Designing a minibinder against a transcriptional repressor

The target is a transcriptional repressor, possibly a single domain of it: MQRDTKQRQAIRKAFTDADRPLGPTEVLDLAGEHVDGLGQATVYRAIKAFVDEGWLVPVELPGEPARYELSDKGHHHHFRCRTCGSVFDLVGCVKGLEKLLPKGFKLEDHEILLYGLCDNCA

The starting binder is: RTVRLRVRQEGDELVFIFDIRQDGDEIVTRIRLRVRATPEQIEQVRRLFARFGIQGENIEVEDDYDDAEQAAHFEDIERFARRLARQ

Co-folded model of the target and the binder:
């Protein structure tokens, strides 16, 4: 019980420290440095609980397992490094997306994902 | 550079997915647009893309169709996608 609280806190800290979308394996690696006995099943359960609470939101990349990030970051987009696979936040606005839709449709939501090389892999 | 359009239905929503690829077939940009659609609007999209072999979730907009009448329907989509690829 207290171990579960410490494990949950370590997972929470991994997300706040990284401040970017993390997959469960990345969470396990980051949080596991601070707490013993952390398993992948525990990470999945904690992430699901945090999503249900509205603290995390999923970030889905095509053909990849879901990643998760803090829900309080406002509108932003994502960049995926082709080499290391890390996902980073892109701040900015893109205008004119509704022009890609057939006439009469109202844009409700959008996501933009760019691919390239990050600073560590460049 | 090529643009591939896919449309997915998720309940009463449609998700338009534009994949922009560079030489070597590598995706450089993905744009996902979600809209809430009436049953009539969903049927409109299905009819518009039925000629491109829709299997519920995928429409290939690029190339396979060399009918001038059909090409006109997709010019605006390709033009907008190319515009975004330059940002």

All structures and effects here are computed, with outcomes drawn from comparing predicted interfaces, and none is measured.

1. Judged against the starting sequence, Arg34His with Ala37Asp confers greatly diminished predicted binding. Arg34, in the binder's third strand, makes backbone hydrogen bonds with target Glu108 and Asp109, while Ala37, in a loop, only grazes target Phe105. The mutant has no reliable bound structure. Trading a positive charge for a negative one near acidic target residues may be unfavorable, but neither substitution is isolated.

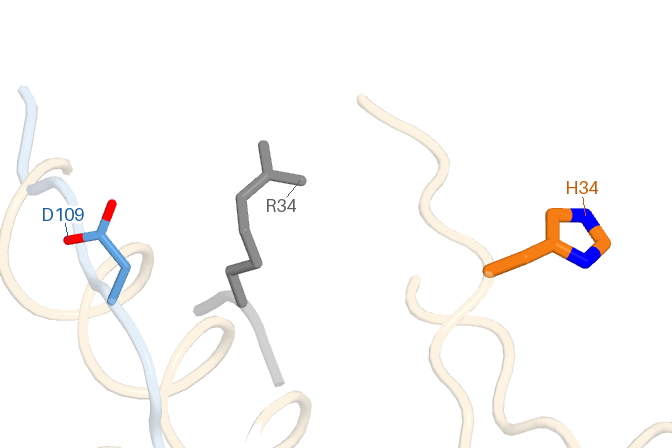
Arg34His near target Asp109, with the mutant overlaid on the earlier pose (old side chain gray, new one orange, target residues blue). Throughout, dashed lines are the polar contacts of just the one model drawn; some don't hold up in repeat predictions, and the text doesn't count them.

2. For the Thr29Arg, Ala37Tyr mutant, predicted binding strength seems far lower than for the parent sequence. Thr29, also in the third strand, rests against target Leu114, a greasy neighbor likely to suit arginine poorly. Again the mutant cannot be placed with confidence. Both mutants so far replace Ala37, so that loop may also matter.

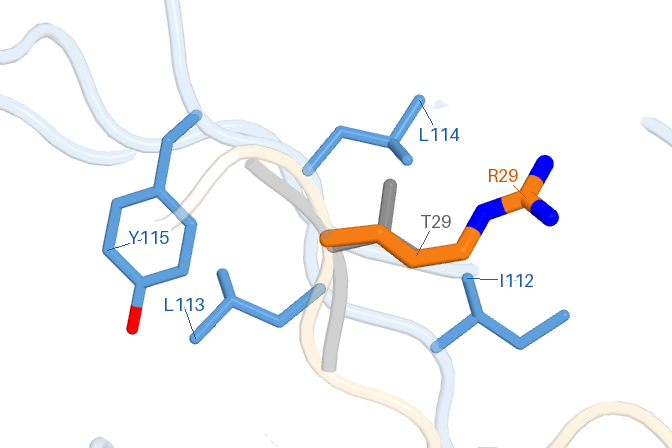
Thr29Arg beside target Ile112, Leu113, Leu114 and Tyr115, with the mutant overlaid on the earlier pose.

3. Should Phe80Trp be made, recognition of the target is predicted to improve. In the binder's second helix, Phe80 touches target Leu100. Tryptophan instead lies against target His77, Gly92, Cys93, Val94 and Ile112, and hydrogen bonds to the Cys93 backbone. Its larger ring and NH donor, which phenylalanine lacks, plausibly explain the gain. This mutant becomes the parent sequence.

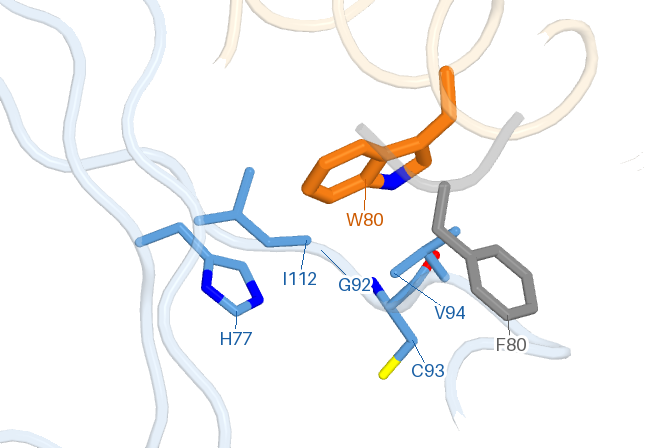
Phe80Trp among target His77, Gly92, Cys93, Val94 and Ile112, with the old binder overlaid on the new pose.

4. The predicted consequence of Val28Thr with Arg34Val is strengthened binding. Both third-strand positions keep their backbone hydrogen bonds, 28 to target Tyr115 and 34 to target Glu108 and Asp109. Binder Gln70 gains contact with target Leu100, while binder Ile31 loses target Ile112. Branching at the beta carbon favors strands, so Val34 may steady the pairing, though the credit cannot be divided. Both substitutions are carried forward.

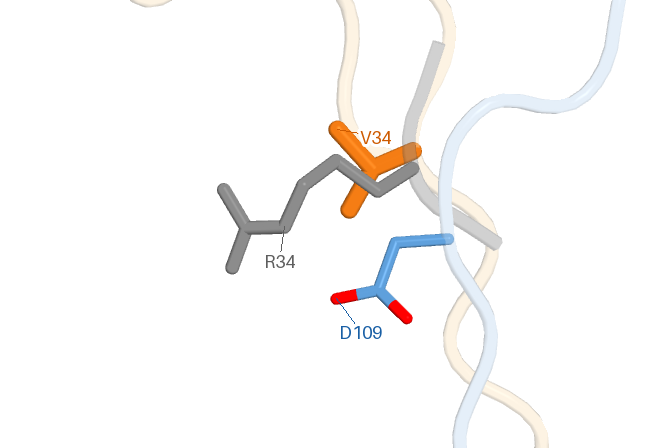
Arg34Val next to target Asp109.

5. Note that Ala85Leu is expected to weaken the complex. Near the end of the second helix, alanine already touches target Phe79, and leucine finds no additional partner. The contacts do not explain the loss, and alanine stays.

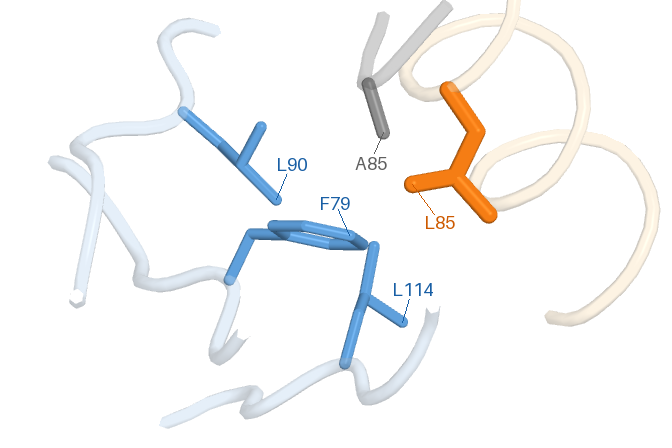
Ala85Leu with target Phe79, Leu90 and Leu114.

6. Judged against the parent sequence, Val35Pro confers sharply diminished predicted binding. Val35 sits against target Leu101 and Phe105, and with proline no dependable complex emerges. Proline lacks a backbone NH and restricts the chain's geometry, so it probably distorts the third strand just beside its pairing with the target.

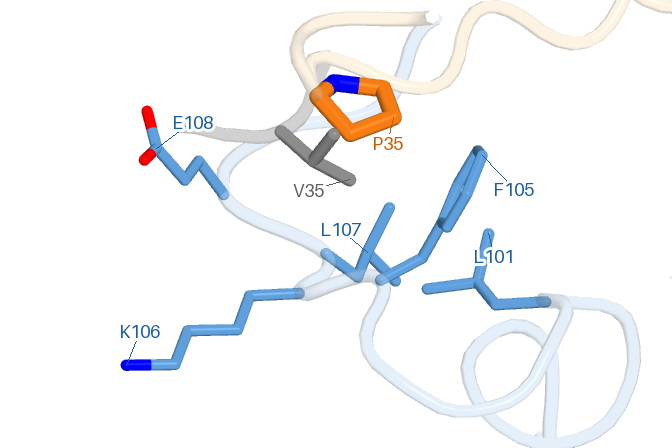
Val35Pro near target Leu101, Phe105, Lys106, Leu107 and Glu108.

7. For the Thr28Phe, Gln70Trp mutant, modelled binding seems weaker than for the parent sequence. Phe28 retains the backbone bond to target Tyr115 and adds packing against it. In the second helix, Trp70 still touches target Leu100 but gives up glutamine's hydrogen bonds to the Lys99 and Leu100 backbone. The added aromatic surface may not repay the loss of these polar side chains.

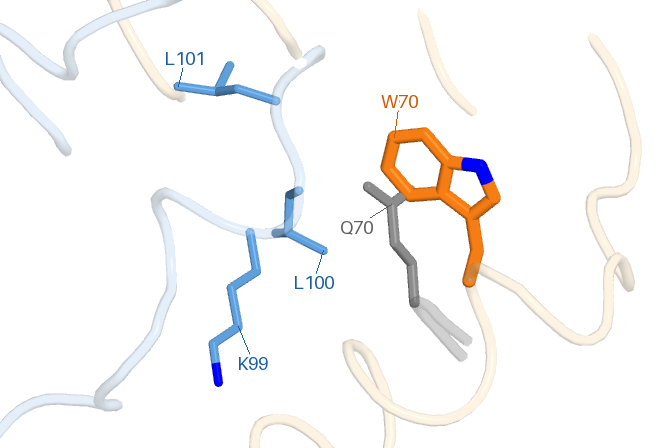
Gln70Trp beside target Lys99, Leu100 and Leu101.

8. Should Arg30Tyr and His73Met be made, recognition is predicted to deteriorate. Strand position 30 keeps its backbone bond to target Leu113, but its side chain moves from Pro62 to Tyr115. Helix position 73 exchanges target Lys99 for Leu97 and Leu100. Binder Glu26 also loses its salt bridge to target Arg82, and Gln70 its bond to target Lys99, which may outweigh the new packing.

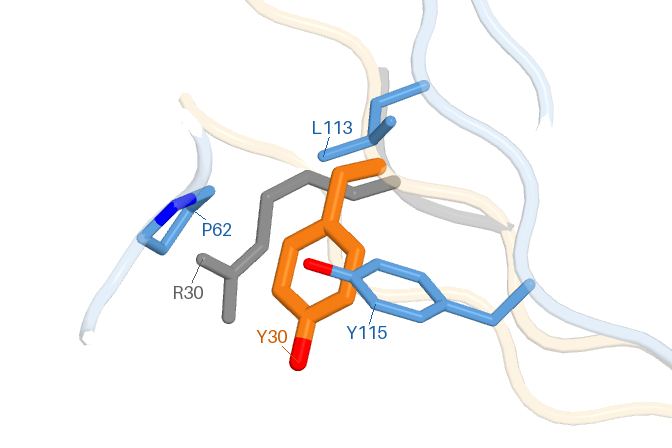
Arg30Tyr with target Pro62, Leu113 and Tyr115.

9. The computed consequence of Phe18Tyr with Arg32Trp is roughly preserved binding. Tyr18, in the second strand, stays against target Leu100 and adds a hydrogen bond to its backbone. Trp32 keeps the backbone pairing with target Glu111 but trades the salt bridge for packing on Pro62, Glu111 and Leu113. Gains and losses may cancel, and the parent sequence is retained.

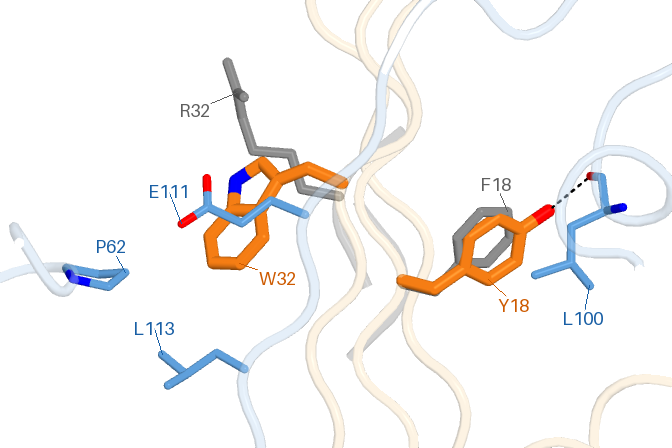
Arg32Trp and Phe18Tyr with target Pro62, Leu100, Glu111 and Leu113.

10. Note that Phe16Met with Ile77Thr is expected to weaken the complex severely. In the second strand, Phe16 covers target Leu101 and Pro102, which methionine only brushes. Binder Thr77, in the second helix, still reaches target Val94 but is smaller and more polar than isoleucine. Both substitutions plausibly thin the hydrophobic interface, and either could dominate.

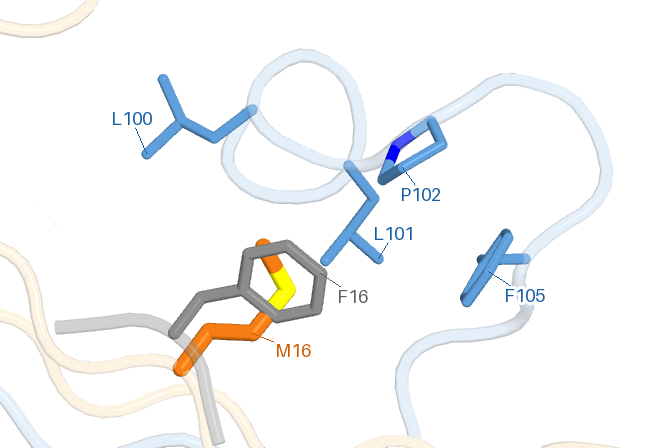
Phe16Met near target Leu100, Leu101, Pro102 and Phe105.

11. Judged against the parent sequence, Gln22Glu with Thr28Val confers much poorer predicted binding. Loop position 22 has no steady target contact with either side chain, and Val28 keeps the backbone bond to target Tyr115. Binder Gln70 and His73 both lose target Lys99. Valine is close to threonine in shape, so the missing hydroxyl is a suspect, as is the added charge, but the local contacts do not explain so large a drop.

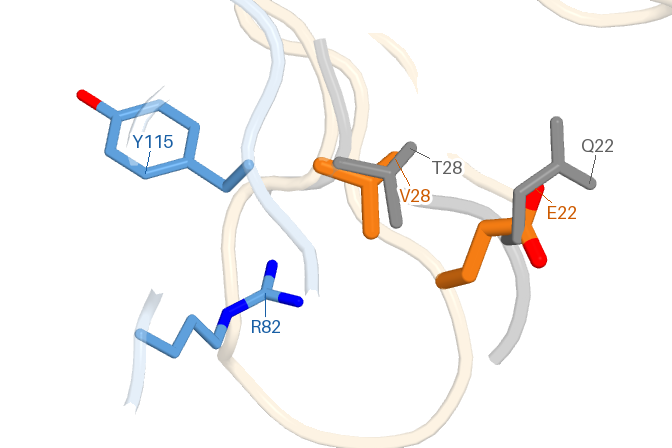
Thr28Val and Gln22Glu, shown with target Arg82 and Tyr115.

12. For the Phe74Leu, Trp80Asp mutant, predicted binding strength seems higher than for the parent sequence. Leu74 keeps the contact with target Leu100, whereas Asp80 abandons tryptophan's broad patch and only skims target Val94. Elsewhere, binder Ile77 gains target Gly96 and Leu100, and binder Arg82 gains target Leu114, although Gln70 and Ala85 lose some packing. Smaller side chains may let the second helix settle differently, so tryptophan's earlier advantage need not hold here. Both substitutions enter the parent sequence.

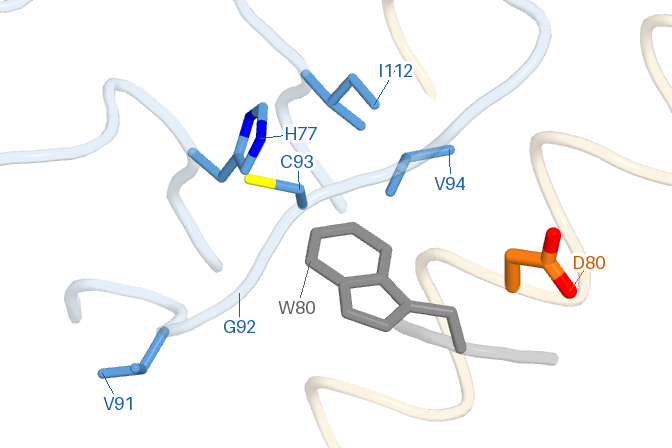
Trp80Asp with target His77, Val91, Gly92, Cys93, Val94 and Ile112.

13. Should Thr29Ile and Val34Arg be made, recognition is predicted to worsen. Ile29 meets target Leu114 as threonine does, and Arg34 makes the same backbone bonds as valine, with no salt bridge despite its acidic neighbors. Binder Glu26 exchanges its salt bridge to target Arg82 for a backbone hydrogen bond. The result fits a preference for valine at 34, as in mutant 4, without proving it.

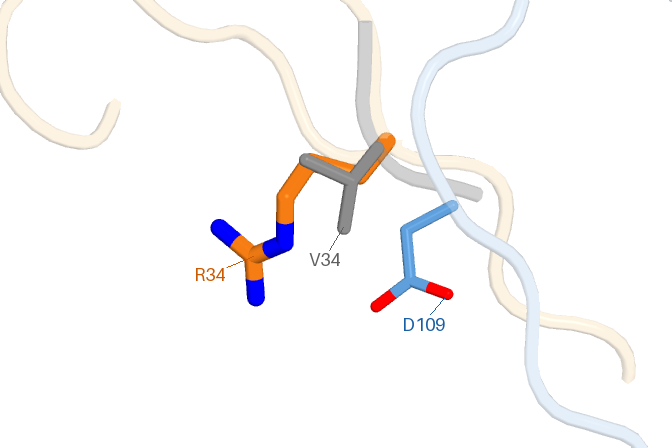
Val34Arg next to target Asp109.

14. The predicted consequence of Ile27Leu, Thr29Ile, Phe52Gln and Ala85Leu together is strengthened binding. Loop residue Leu27 has only glancing contacts where isoleucine rests on target Tyr115, and position 52, in the first helix, makes no steady target contact. Ile29 stays on target Leu114, while Leu85 presses against target Phe79, Leu90 and Leu114, which alanine scarcely reaches in this parent sequence. The two may form a joint hydrophobic patch. Leu85 alone is unfavorable in mutant 5, so its value seems to depend on its surroundings. All four substitutions are carried forward.

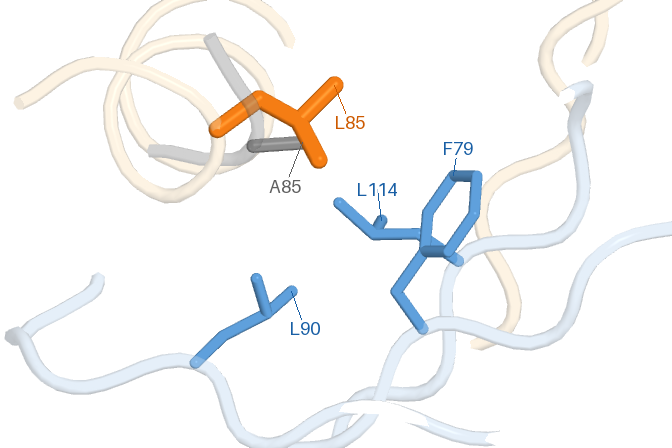
Ala85Leu with target Phe79, Leu90 and Leu114.

15. Note that Ile31Val with Leu84Gln is expected to weaken the complex. Shortening strand residue 31 nearly removes its contact with target Leu97. In the second helix, Leu84 lies on target Leu90, Gly92 and Val94, whereas glutamine touches Val91 and Gly92 and bonds to the Cys93 backbone. That bond apparently cannot make up for the hydrophobic contact lost across both sites.

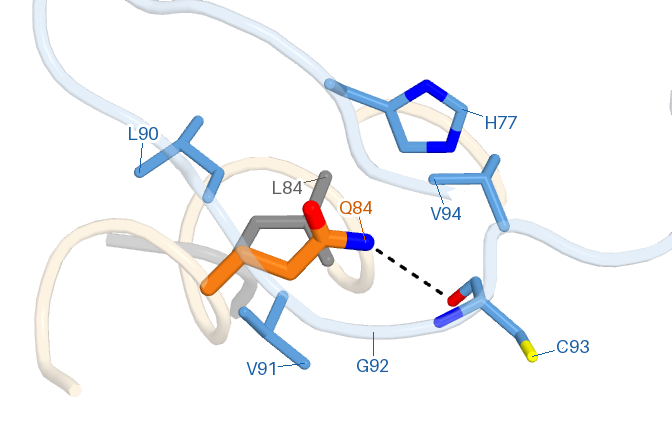
Leu84Gln among target His77, Leu90, Val91, Gly92, Cys93 and Val94.

16. Judged against the parent sequence, the combination of Ile54Gln, Gln70Met, His73Met and Leu84Lys confers diminished predicted binding. Loop position 54 has no steady target contact. Met70 swaps a hydrogen bond to target Lys99 for packing on Leu100, and Met73 leaves Lys99 for Val94, Gly96, Leu97 and Leu100. Lys84 keeps target Leu90 and bonds to the Val91 backbone, but loses Gly92 and Val94. Binder Leu74 and Ile77 each lose a leucine partner, so the methionines may displace existing packing as much as add to it.

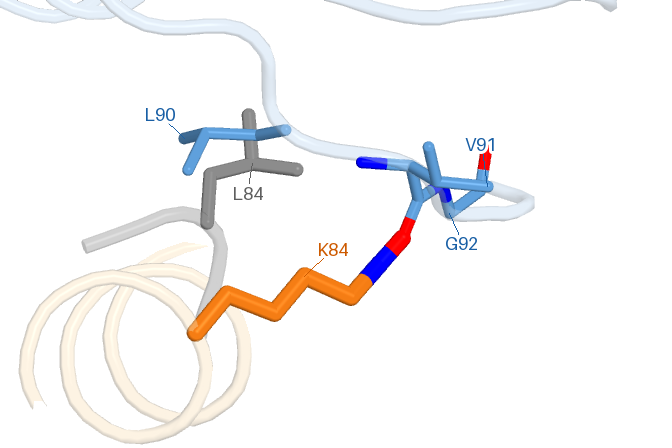
Leu84Lys near target Leu90, Val91 and Gly92, with the old binder overlaid on the new pose.

17. For the Glu26Lys, Val35Leu mutant, modelled binding seems about level with the parent sequence. Loop residue 26 keeps its backbone hydrogen bond to target Arg82 and its contact with Leu117, which may explain why charge reversal is tolerated. Leu35 covers target Leu101 and Phe105 as valine does, though binder Phe16 loses Phe105. Neither substitution is kept.

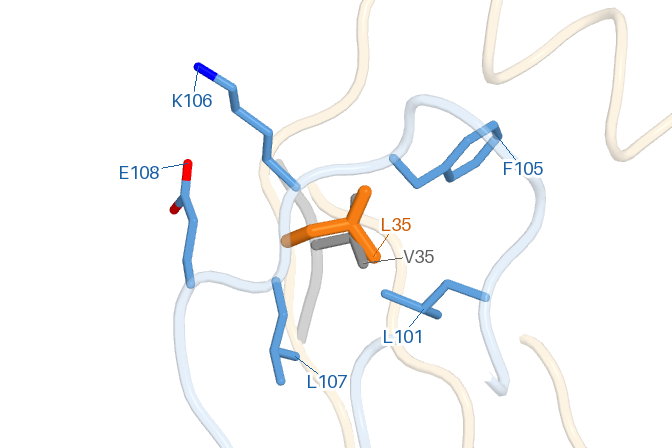
Val35Leu near target Leu101, Phe105, Lys106, Leu107 and Glu108.

18. Should Thr28Val and Asp80Phe be made, recognition is predicted to deteriorate sharply. In this parent sequence Thr28 hydrogen bonds to target Arg82, which valine's side chain cannot do. Phe80 adds target Gly92 and Cys93 to its Val94 contact, but binder Leu84 loses Gly92, and binder Phe16 and Gln44 lose target Phe105. Both mutants that restore Val28 fare much worse, which suggests the hydroxyl matters, though each carries a second substitution.

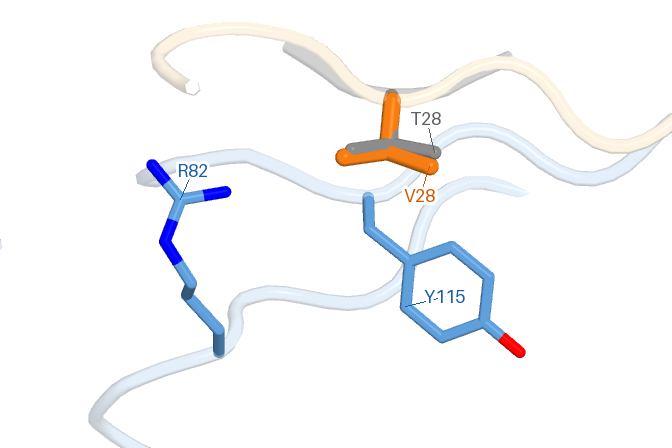
Thr28Val beside target Arg82 and Tyr115.

The best design overall is mutant 14, with a confidently modelled interface and far better predicted binding than the start: RTVRLRVRQEGDELVFIFDIRQDGDELTIRIRLVVRATPEQIEQVRRLFARQGIQGENIEVEDDYDDAEQAAHLEDIERDARRLLRQ

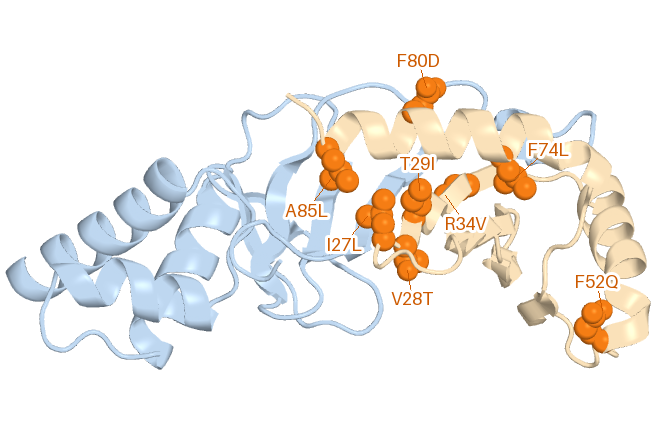
The final complex, with the target in pale blue, the binder in pale orange and side chains that differ from the start as orange spheres.

The predictions favor a binder whose third strand pairs with the target's, through backbone bonds from positions 28, 30, 32 and 34 to target Tyr115, Leu113, Glu111, Asp109 and Glu108. Threonine is preferred at 28, where it also bonds to target Arg82, and valine appears to suit 34. Arg32 forms a salt bridge with target Glu111, although it seems replaceable.

Around this strand, the models favor hydrophobic side chains. Binder Phe16, Phe18, Ile31, Leu33, Val35, Val45, Leu74 and Ile77 cover the target surface formed by Leu97, Leu100, Leu101, Pro102, Phe105 and Leu107. Binder Ile29, Leu84 and Leu85 cover target Phe79, Leu90, Val94 and Leu114. Polar binder residues complete the interface, with Gln41 bonding to the backbone of target Gly104 and Gln70 to that of Lys99. Positions 80 and 85 depend on context, with Asp80 and Leu85 favored only alongside other substitutions.

The predictions argue against proline at 35. From combined substitutions, they also caution against arginine at 29, replacing Ala37, smaller or more polar residues at 16, 31, 77 and 84, and hydrophobic replacements for Thr28, Gln70 and His73.